# Side-chain replacements in a nanobody against cystatin CPI-2

The target is cystatin CPI-2 from Brugia malayi: LIHRREIPHMESKGQMQRGQVLLGGWQERSPEDNEILELLPSVLTKVNQQSNDEYHLMPIKLLNVSSQVVAGVKYKMEVQVARSECKKSASEQVNLKTCKKLEGHPDQVMTLEVWEKPWEDFLQVNILETKVLSSV

The starting nanobody, numbered sequentially along its chain: QVQLQESGGGLVQPGGSLRLSCAASGFTVSTSWTSWVRQAPGEGREWVSSISYKGGNPFYAKSVKGRFTIARDNVKNTLYLLMDSLKSDDTAVYYCAKYRRGGGKAFASWGQGTQVTVSS

Here is the predicted structure of the unmutated complex.
């Protein structure tokens, strides 16, 4: 039987870190964050479900990203994407990680709002803007 | 290989407290989404709490918010769940989990669990 207090709050490197609620709005995140980069294929799968394009779009580069703590985490990101050689007409389930870029088409930059709750296997994607890049 | 081992469960009276530990190897707790999940006898799994990899932001189920605290120790690579004001409804096997992404789904790796029993 234990009537002990909470785990000591971690104050510096080498101490236990107690979970804390971050208040406020959007915070910039590194576009090199591996967990966000690993999320991109799932995000593009949701984008492709909303698109009438003949080809699946694939992620090329995460240009910037911000996040906001809510019930889960919301991201606002700009992602450079390209048409892939994977056609939607193939009717088989596609794996965007194995698709190759379709040459001869300009890349696009999409501004996306993404909301995830990993513990619920929840992912929602809203396309805010799409711009076609000049190839030169 | 990812391995997770929970400990610290036991028998407590209502209103009591416990601290659960989850020793992790094969990954770094401060760089992964990790969670506590519980399962009562004859029921499905119930999410309890998560802590984000970046910034250590905690998330709690409504049933435990204000009573439970998730924490981690980066030196020991260990996740904790501090449980206060325990109720009989908190009786369950508690698991810690690490999430990874693939195929549009988040997948969890978890340990063997630790039993928490709250009874008078």
């Amino acid at each position: 039987l234990i009537h002990r207090r909470e785990i000591p709050h971690m104050e510096s490197k080498g101490q236990m870190q107690r979970g804390q609620v971050l208040l406020g709005g959007w915070q910039e995140r590194s576009p090199e964050d591996n967990e966000i980069l690993e999320l991109l294929p799932s995000v593009l799968t949701k984008v492709n479900q909303q698109s009438n394009d003949e080809y699946h779009l694939m992620p090329i580069k995460l240009l910037n990203v911000s996040s906001q703590v809510v019930a889960g985490v919301k991201y606002k990101m700009e992602v450079q994407v390209a048409r892939s050689e994977c056609k939607k007409s193939a009717s088989e389930q596609v794996n965007l990680k194995t698709c190759k870029k379709l040459e001869g088409h300009p890349d696009q930059v999409m501004t996306l709002e993404v909301w995830e709750k990993p513990w619920e296997d929840f992912l929602q994607v809203n396309i805010l803007e799409t711009k076609v890049l000049s190839s030169v | 290989q990812v391995q997770l081992q929970e400990s610290g469960g036991g028998l407590v009276q209502p209103g009591g407290s416990l601290r659960l530990s989850c020793a992790a190897s094969g990954f770094t707790v401060s760089t992964s989404w990790t969670s506590w999940v519980r399962q009562a006898p004859g029921e499905g799994r119930e999410w309890v709490s998560s802590i984000s990899y970046k910034g250590g932001n905690p998330f709690y189920a409504k049933s435990v918010k204000g009573r439970f605290t998730i924490a981690r120790d980066n030196v020991k690579n260990t996740l904790y769940l501090l449980m206060d004001s325990l109720k009989s409804d908190d009786t369950a096997v508690y698991y810690c989990a690490k999430y990874r992404r693939g195929g549009g789904k988040a997948f969890a790796s978890w340990g063997q669990g630790t039993q928490v029993t709250v009874s008078s």

All structures and binding effects described here are computed predictions, not measurements.

## CDR2 and CDR3 in the starting design

Predicted verdict on Ser50Ile/Gly56Tyr: slightly worse binding than the starting design, our initial reference. In the binder's CDR2, Ser50 rests against target Trp119, and Gly56 shares a backbone hydrogen bond with target Gln20. The bulkier pair may crowd these spots, but the candidate cannot be placed reliably on the target, so that is a guess.

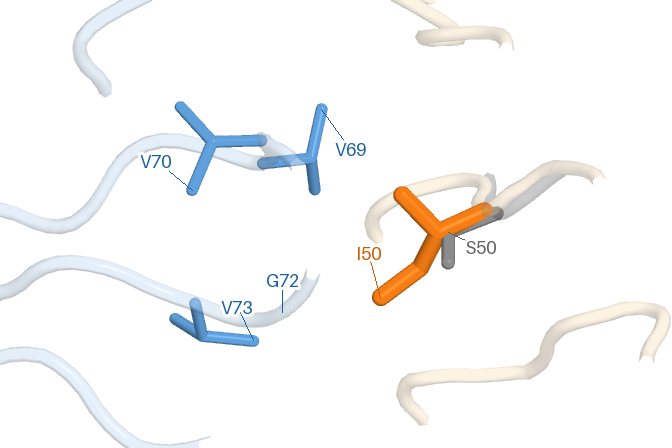
Ser50Ile near target Val69 and Val73, with the old binder overlaid on the new pose (old side chain gray, new orange, target blue). Only one of the repeated predictions is pictured each time, with dashes for its possible hydrogen bonds; only those that persist from model to model count as bonds in the text.

For Pro58Gln, the prediction is a setback. The binder's proline lies against target Gly19, Gln20 and Val21, while the glutamine candidate has no dependable pose. Proline's rigid ring may help shape this part of CDR2, and it stays.

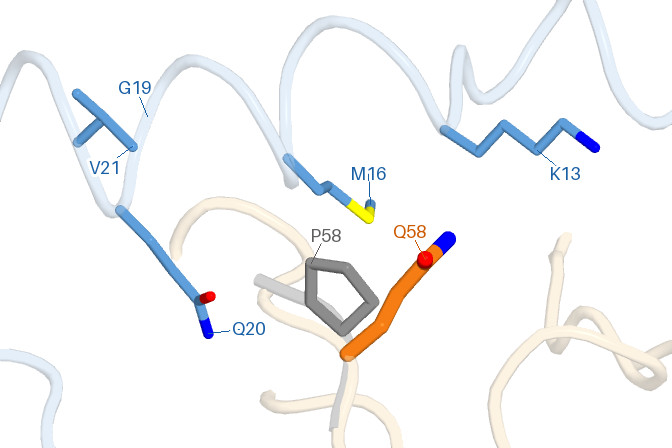
Pro58Gln with target Gly19, Gln20 and Val21.

In the Lys54Ser/Lys105Arg candidate, the modelled interaction is preserved. Binder Ser54 hydrogen-bonds to target Arg29, which the lysine only leaned on, and position 105 in CDR3 goes from grazing target Asp121 to grazing Trp119. The pose shifts, with gains and losses elsewhere that may cancel, and the reference stands.

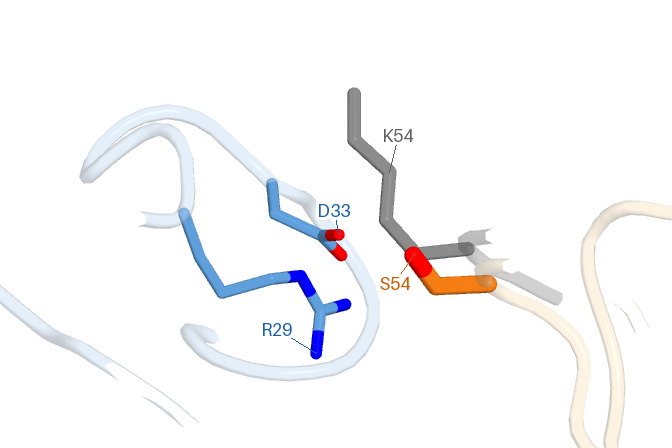
Lys54Ser beside target Arg29 and Asp33.

Pro58Glu/Ala106Trp yields a binder predicted to match the reference. Binder Glu58 touches target Arg18 instead of Gly19 through Val21. Trp106 keeps alanine's contact with target Pro118 and its backbone hydrogen bond to Asp121, and also reaches Glu116 and the Phe122 backbone. One replacement could be offsetting the other, but neither is isolated or carried forward.

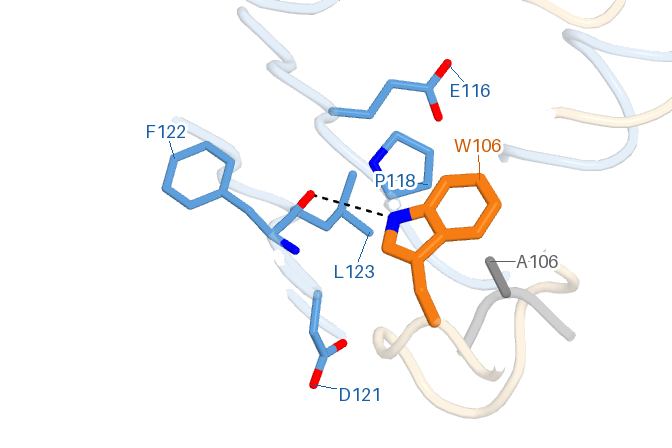
Ala106Trp among target Glu116, Pro118, Asp121 and Phe122.

Bottom line on Tyr53Gly: predicted binding is about the same. Removing the binder's ring gives up hydrogen bonds to target Arg29 and Asp33, and glycine makes no lasting contact. The tyrosine appears dispensable, perhaps because the shifted pose finds other contacts. The reference is unchanged.

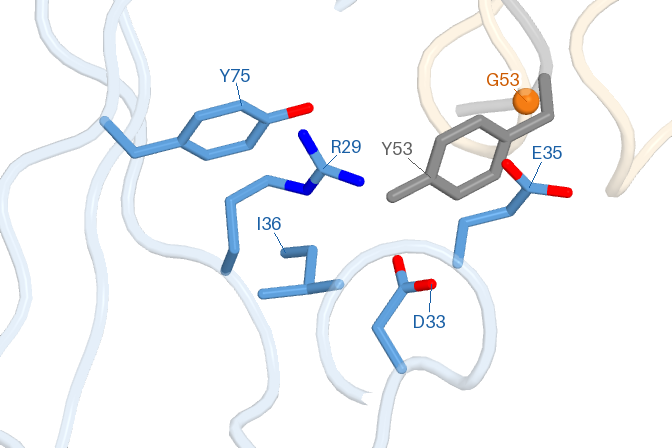
Tyr53Gly near target Arg29, Asp33 and Glu35.

Next is Arg101Phe/Lys105Tyr, which is expected to bind more loosely than the reference. Binder Arg101 forms salt bridges with target Glu35 and Glu116, whereas Lys105 hardly reaches Asp121. Phenylalanine cannot pair with those acids, but with a double replacement and no trustworthy pose, the cause stays open.

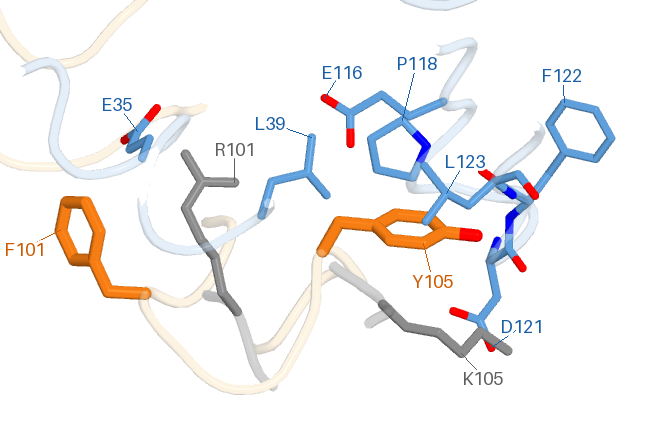
Arg101Phe/Lys105Tyr near target Glu35, Glu116 and Asp121, with the old binder overlaid on the new pose.

The computed verdict on Pro58Thr is worse binding. As with glutamine, no reliable pose emerges to show what replaces the packing against target Gly19 through Val21. Both single replacements suggest a preference for proline in this binder, although glutamate is tolerated alongside Trp106.

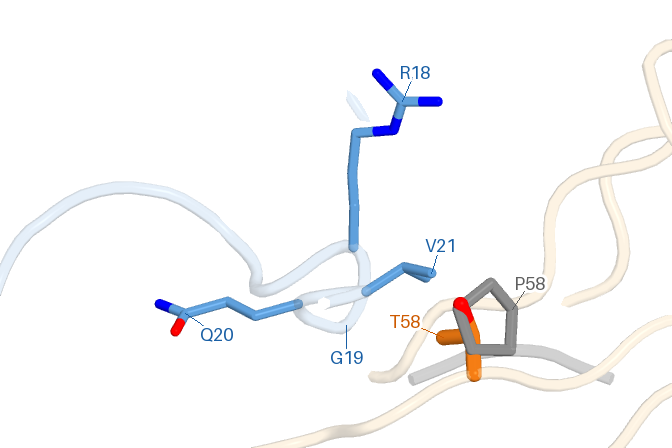
Pro58Thr with target Arg18 through Val21.

Lys54Ser/Arg100Lys amounts to a slight predicted improvement. Binder Ser54 again hydrogen-bonds to target Arg29, plausibly a more comfortable arrangement than neighboring positive charges. Neither side chain at binder position 100 holds a contact, but the pose shifts and Arg101 gains a hydrogen bond to target Tyr75. The credit cannot be divided, and both replacements enter the reference.

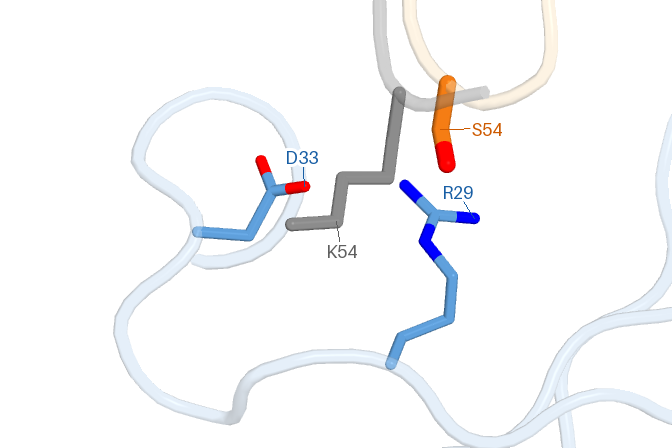
Lys54Ser with target Arg29 and Asp33.

## Around target Pro118, Trp119 and Glu35

With Tyr99Leu, the predicted interaction is greatly strengthened. Both side chains sit against target Pro118 and Trp119, so the local contacts alone do not explain the size of the gain. The smaller, nonpolar leucine may let CDR3 settle better on this hydrophobic loop. As the pose shifts, binder Trp33 and the Tyr53 backbone gain hydrogen bonds to target Glu35, while Tyr53 releases target Arg29 and Asp33. This becomes the reference.

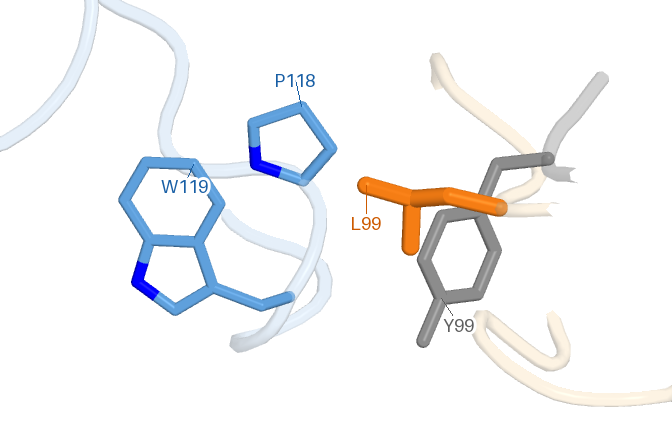
Tyr99Leu against target Pro118 and Trp119.

Ser54Trp/Asn57Val gives a binder computed to be equivalent to the reference. Binder Trp54 trades serine's hydrogen bonds with target Arg29, Asp33 and Glu35 for packing against Arg29 and Val73. Val57 keeps asparagine's contact with target Val69 and adds Leu22. The extra nonpolar contact brings no evident net benefit, and neither replacement is kept.

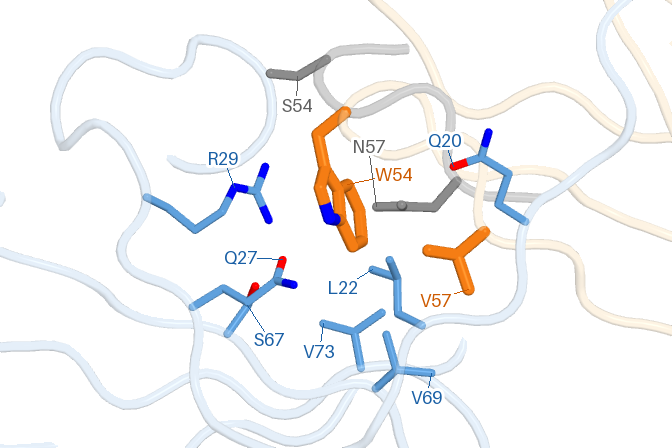
Ser54Trp/Asn57Val with target Leu22, Arg29, Val69 and Val73.

The bottom line on Ala106Ser is poorer predicted binding. The binder's serine still touches target Asp121, but alanine's backbone hydrogen bond to it is gone. The pose also moves, separating binder Trp33 from target Glu35 and binder Ser50 from target Trp119. Even an added hydroxyl seems able to disturb how CDR3 sits.

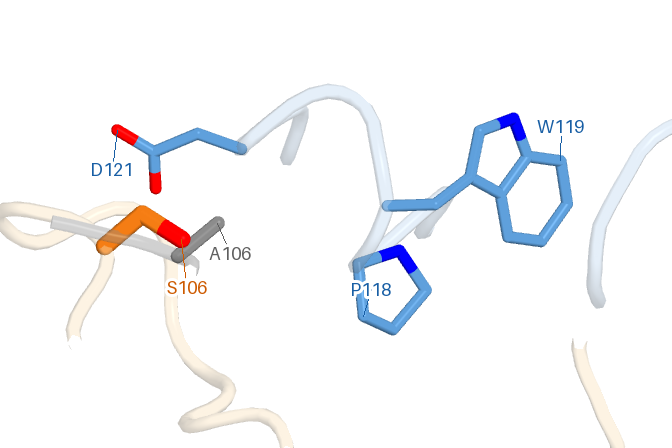
Ala106Ser near target Pro118, Trp119 and Asp121.

The next candidate, Leu99Phe/Arg101Tyr, is expected to bind about as tightly as the reference. Binder Phe99 retains the contacts with target Pro118 and Trp119. Tyr101 loses arginine's salt bridge to target Glu116 and hydrogen bond to the Glu35 backbone, but lies against Leu39, Ser42 and Leu123 and bonds to the Phe122 backbone. Broader packing may substitute for charge pairing here. The reference keeps Leu99 and Arg101.

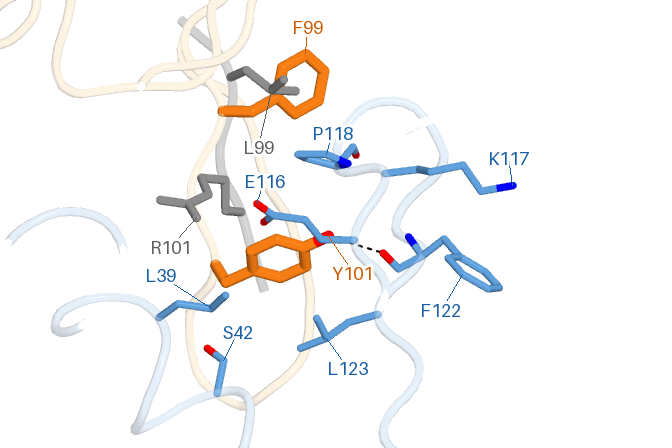
Leu99Phe/Arg101Tyr among target Leu39, Glu116, Pro118 and Leu123.

Predicted verdict on Ala106Tyr: much worse binding. The ring touches target Trp119, Glu120 and Asp121, yet the backbone hydrogen bond to Asp121 disappears, as does binder Ser50's contact with Trp119. Size alone is an unlikely explanation, since the earlier Trp106 candidate holds level, and it does so with that bond intact.

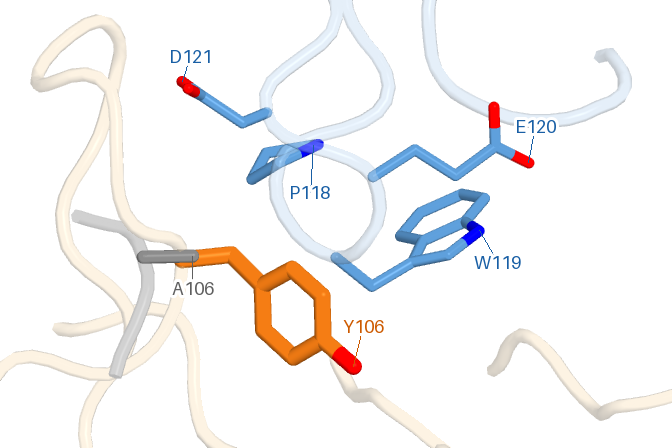
Ala106Tyr beside target Pro118 through Asp121.

## The CDR2 turn and the CDR3 hydrogen bonds

For Tyr53Gly/Gly55Arg, the prediction is a slight improvement. Binder position 53 gives up hydrogen bonds to target Glu35 and Glu38. Position 55, which only brushed target Gln17 and Gln20, now hydrogen-bonds to Gln27 and lies against Arg29 despite their like charges. Tyr53Gly alone is neutral on an earlier background, which hints at a contribution from Arg55 without proving it. Both join the reference.

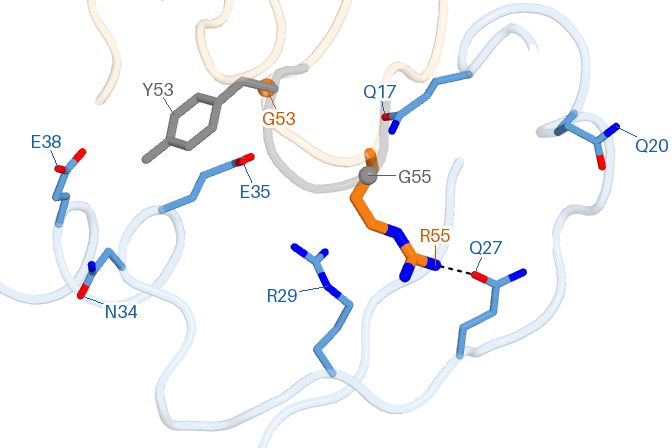
Tyr53Gly/Gly55Arg with target Gln27, Arg29, Glu35 and Glu38.

In the Arg55Thr/Ala106Asp candidate, the modelled interaction is weakened. Binder Thr55 stays against target Arg29 but loses the bond to Gln27. Asp106 loses alanine's hold on target Trp119 and Asp121, possibly because the aspartates repel each other. Either replacement could be responsible.

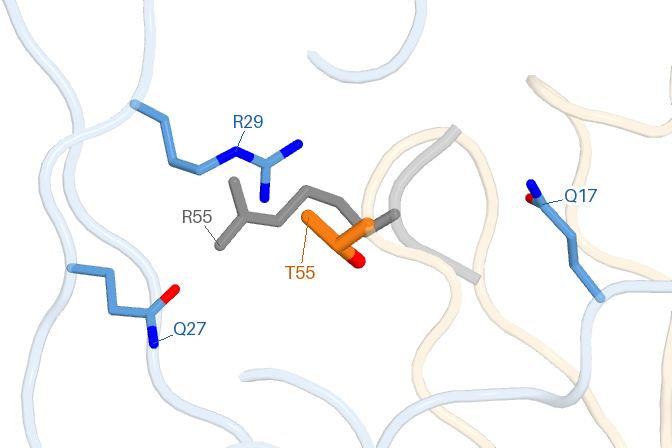
Arg55Thr near target Gln17, Gln27 and Arg29.

Gly56Thr/Arg101His yields a far looser binder in the prediction. Binder Thr56 touches target Gly19, where glycine had no stable partner in this reference. His101 hydrogen-bonds to target Glu116 but lacks arginine's salt bridge and its bonds to Tyr75 and the Glu35 backbone. A shorter, mostly neutral histidine may suit this acidic site poorly, though Thr56 could also drive the shift that takes the binder's framework off target Arg18.

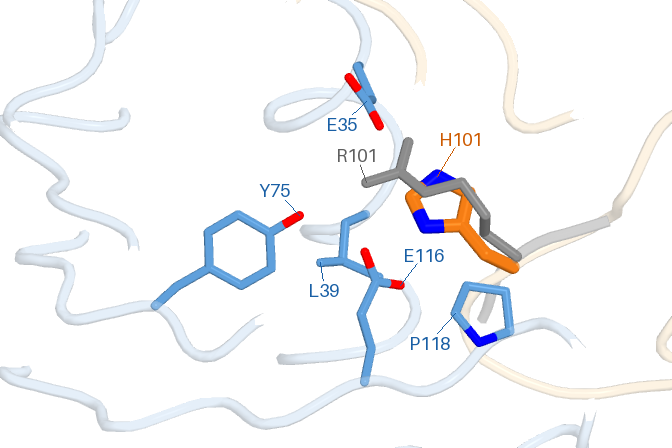
Arg101His among target Glu35, Leu39, Tyr75 and Glu116.

Bottom line on Ala106Asn: poorer computed binding. Asparagine keeps neither alanine's packing against target Trp119 nor its backbone bond to Asp121, and binder Ser50 and Phe107 also leave Trp119. Because asparagine is uncharged, trouble at this position apparently does not require charge repulsion.

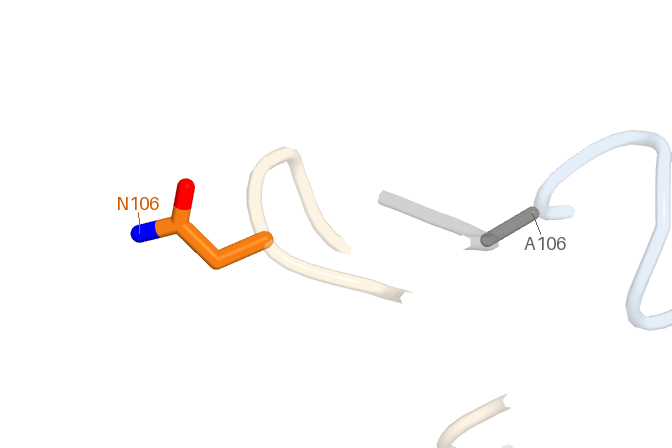
Ala106Asn, with the old binder overlaid on the new pose and no target residue near enough to draw.

Then comes Gly56His, predicted to bind more loosely than the reference. Histidine gains a backbone hydrogen bond with target Gln20 that glycine lacks here, but binder Trp33 loses target Glu116 and binder Ala71 loses target Arg18. The turn may accommodate a large side chain poorly, though the mixed contact changes give no clear explanation.

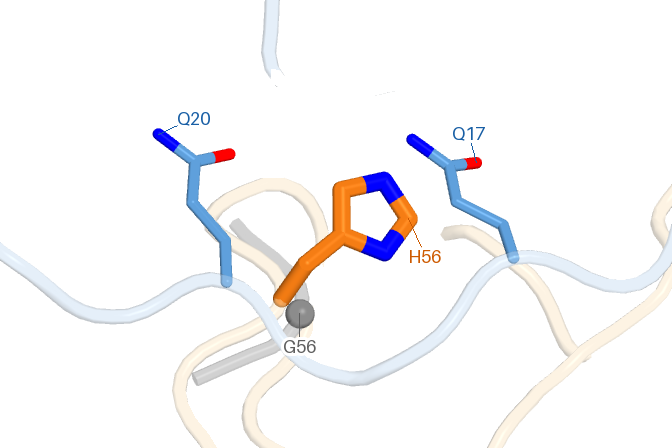
Gly56His beside target Gln17 and Gln20.

The verdict on Arg55Glu/Gly56Ala is steady predicted binding. Binder Glu55 exchanges the hydrogen bond to target Gln27 for a salt bridge with Arg29, and Ala56 adds a contact with target Gln17. Losses elsewhere, including binder Trp33's bond to target Glu35, may offset the better charge match. The reference stands.

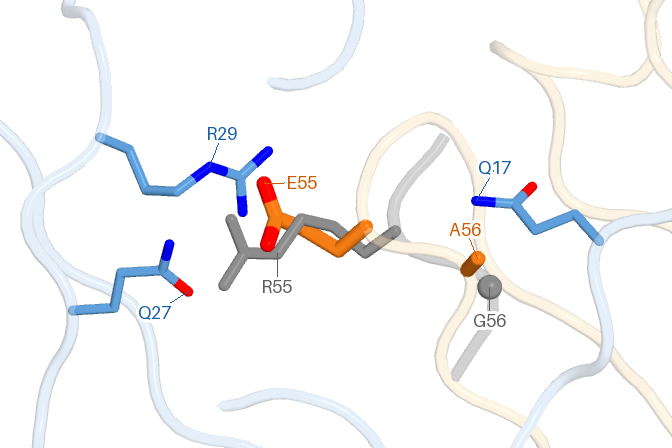
Arg55Glu/Gly56Ala with target Gln17, Gln27 and Arg29.

## The interface as a whole

The best design overall carries Tyr53Gly/Lys54Ser/Gly55Arg/Tyr99Leu/Arg100Lys. It is predicted to bind far better than the start, with moderate confidence in the modelled interface.

Its sequence: QVQLQESGGGLVQPGGSLRLSCAASGFTVSTSWTSWVRQAPGEGREWVSSISGSRGNPFYAKSVKGRFTIARDNVKNTLYLLMDSLKSDDTAVYYCAKLKRGGGKAFASWGQGTQVTVSS

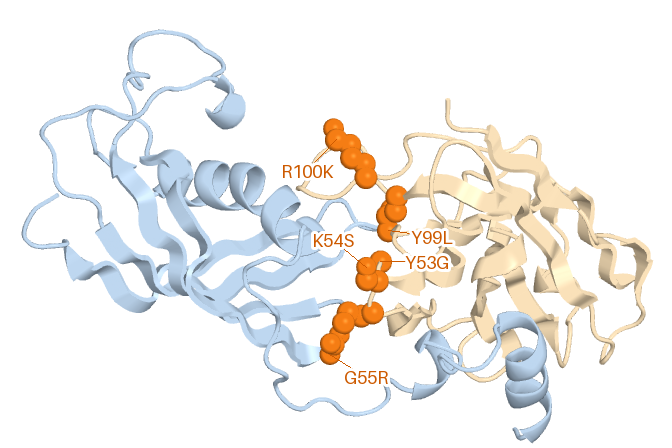
The final complex, with the target pale blue, the binder pale orange and side chains that differ from the start as orange spheres.

The predictions favor a binder that surrounds target Trp119 and neighboring Pro118 with mostly nonpolar surface, supplied by Trp33, Trp47, Ser50, Phe59, Leu99, Ala106 and Phe107. Leucine in place of tyrosine at 99 is the clearest single gain, and phenylalanine is tolerated alongside Tyr101. At 106, alanine is the safest choice, with its backbone bonded to target Asp121. Every candidate whose replacement there loses that bond fares worse, so avoid serine, asparagine, tyrosine and probably aspartate.

Beside this core, the predictions favor arginine at binder position 101, reaching target Glu35, Tyr75 and Glu116. Tyrosine is a possible alternative, while phenylalanine and histidine appear only in losing pairs.

CDR2 is more permissive at positions 53 to 55, where Gly53, Ser54 and Arg55 belong to slightly favored pairs and either charge can be accommodated at 55. Keep position 56 small, and avoid glutamine or threonine in place of Pro58. Throughout, an added contact is worth judging against what the rest of the binder gives up to make it.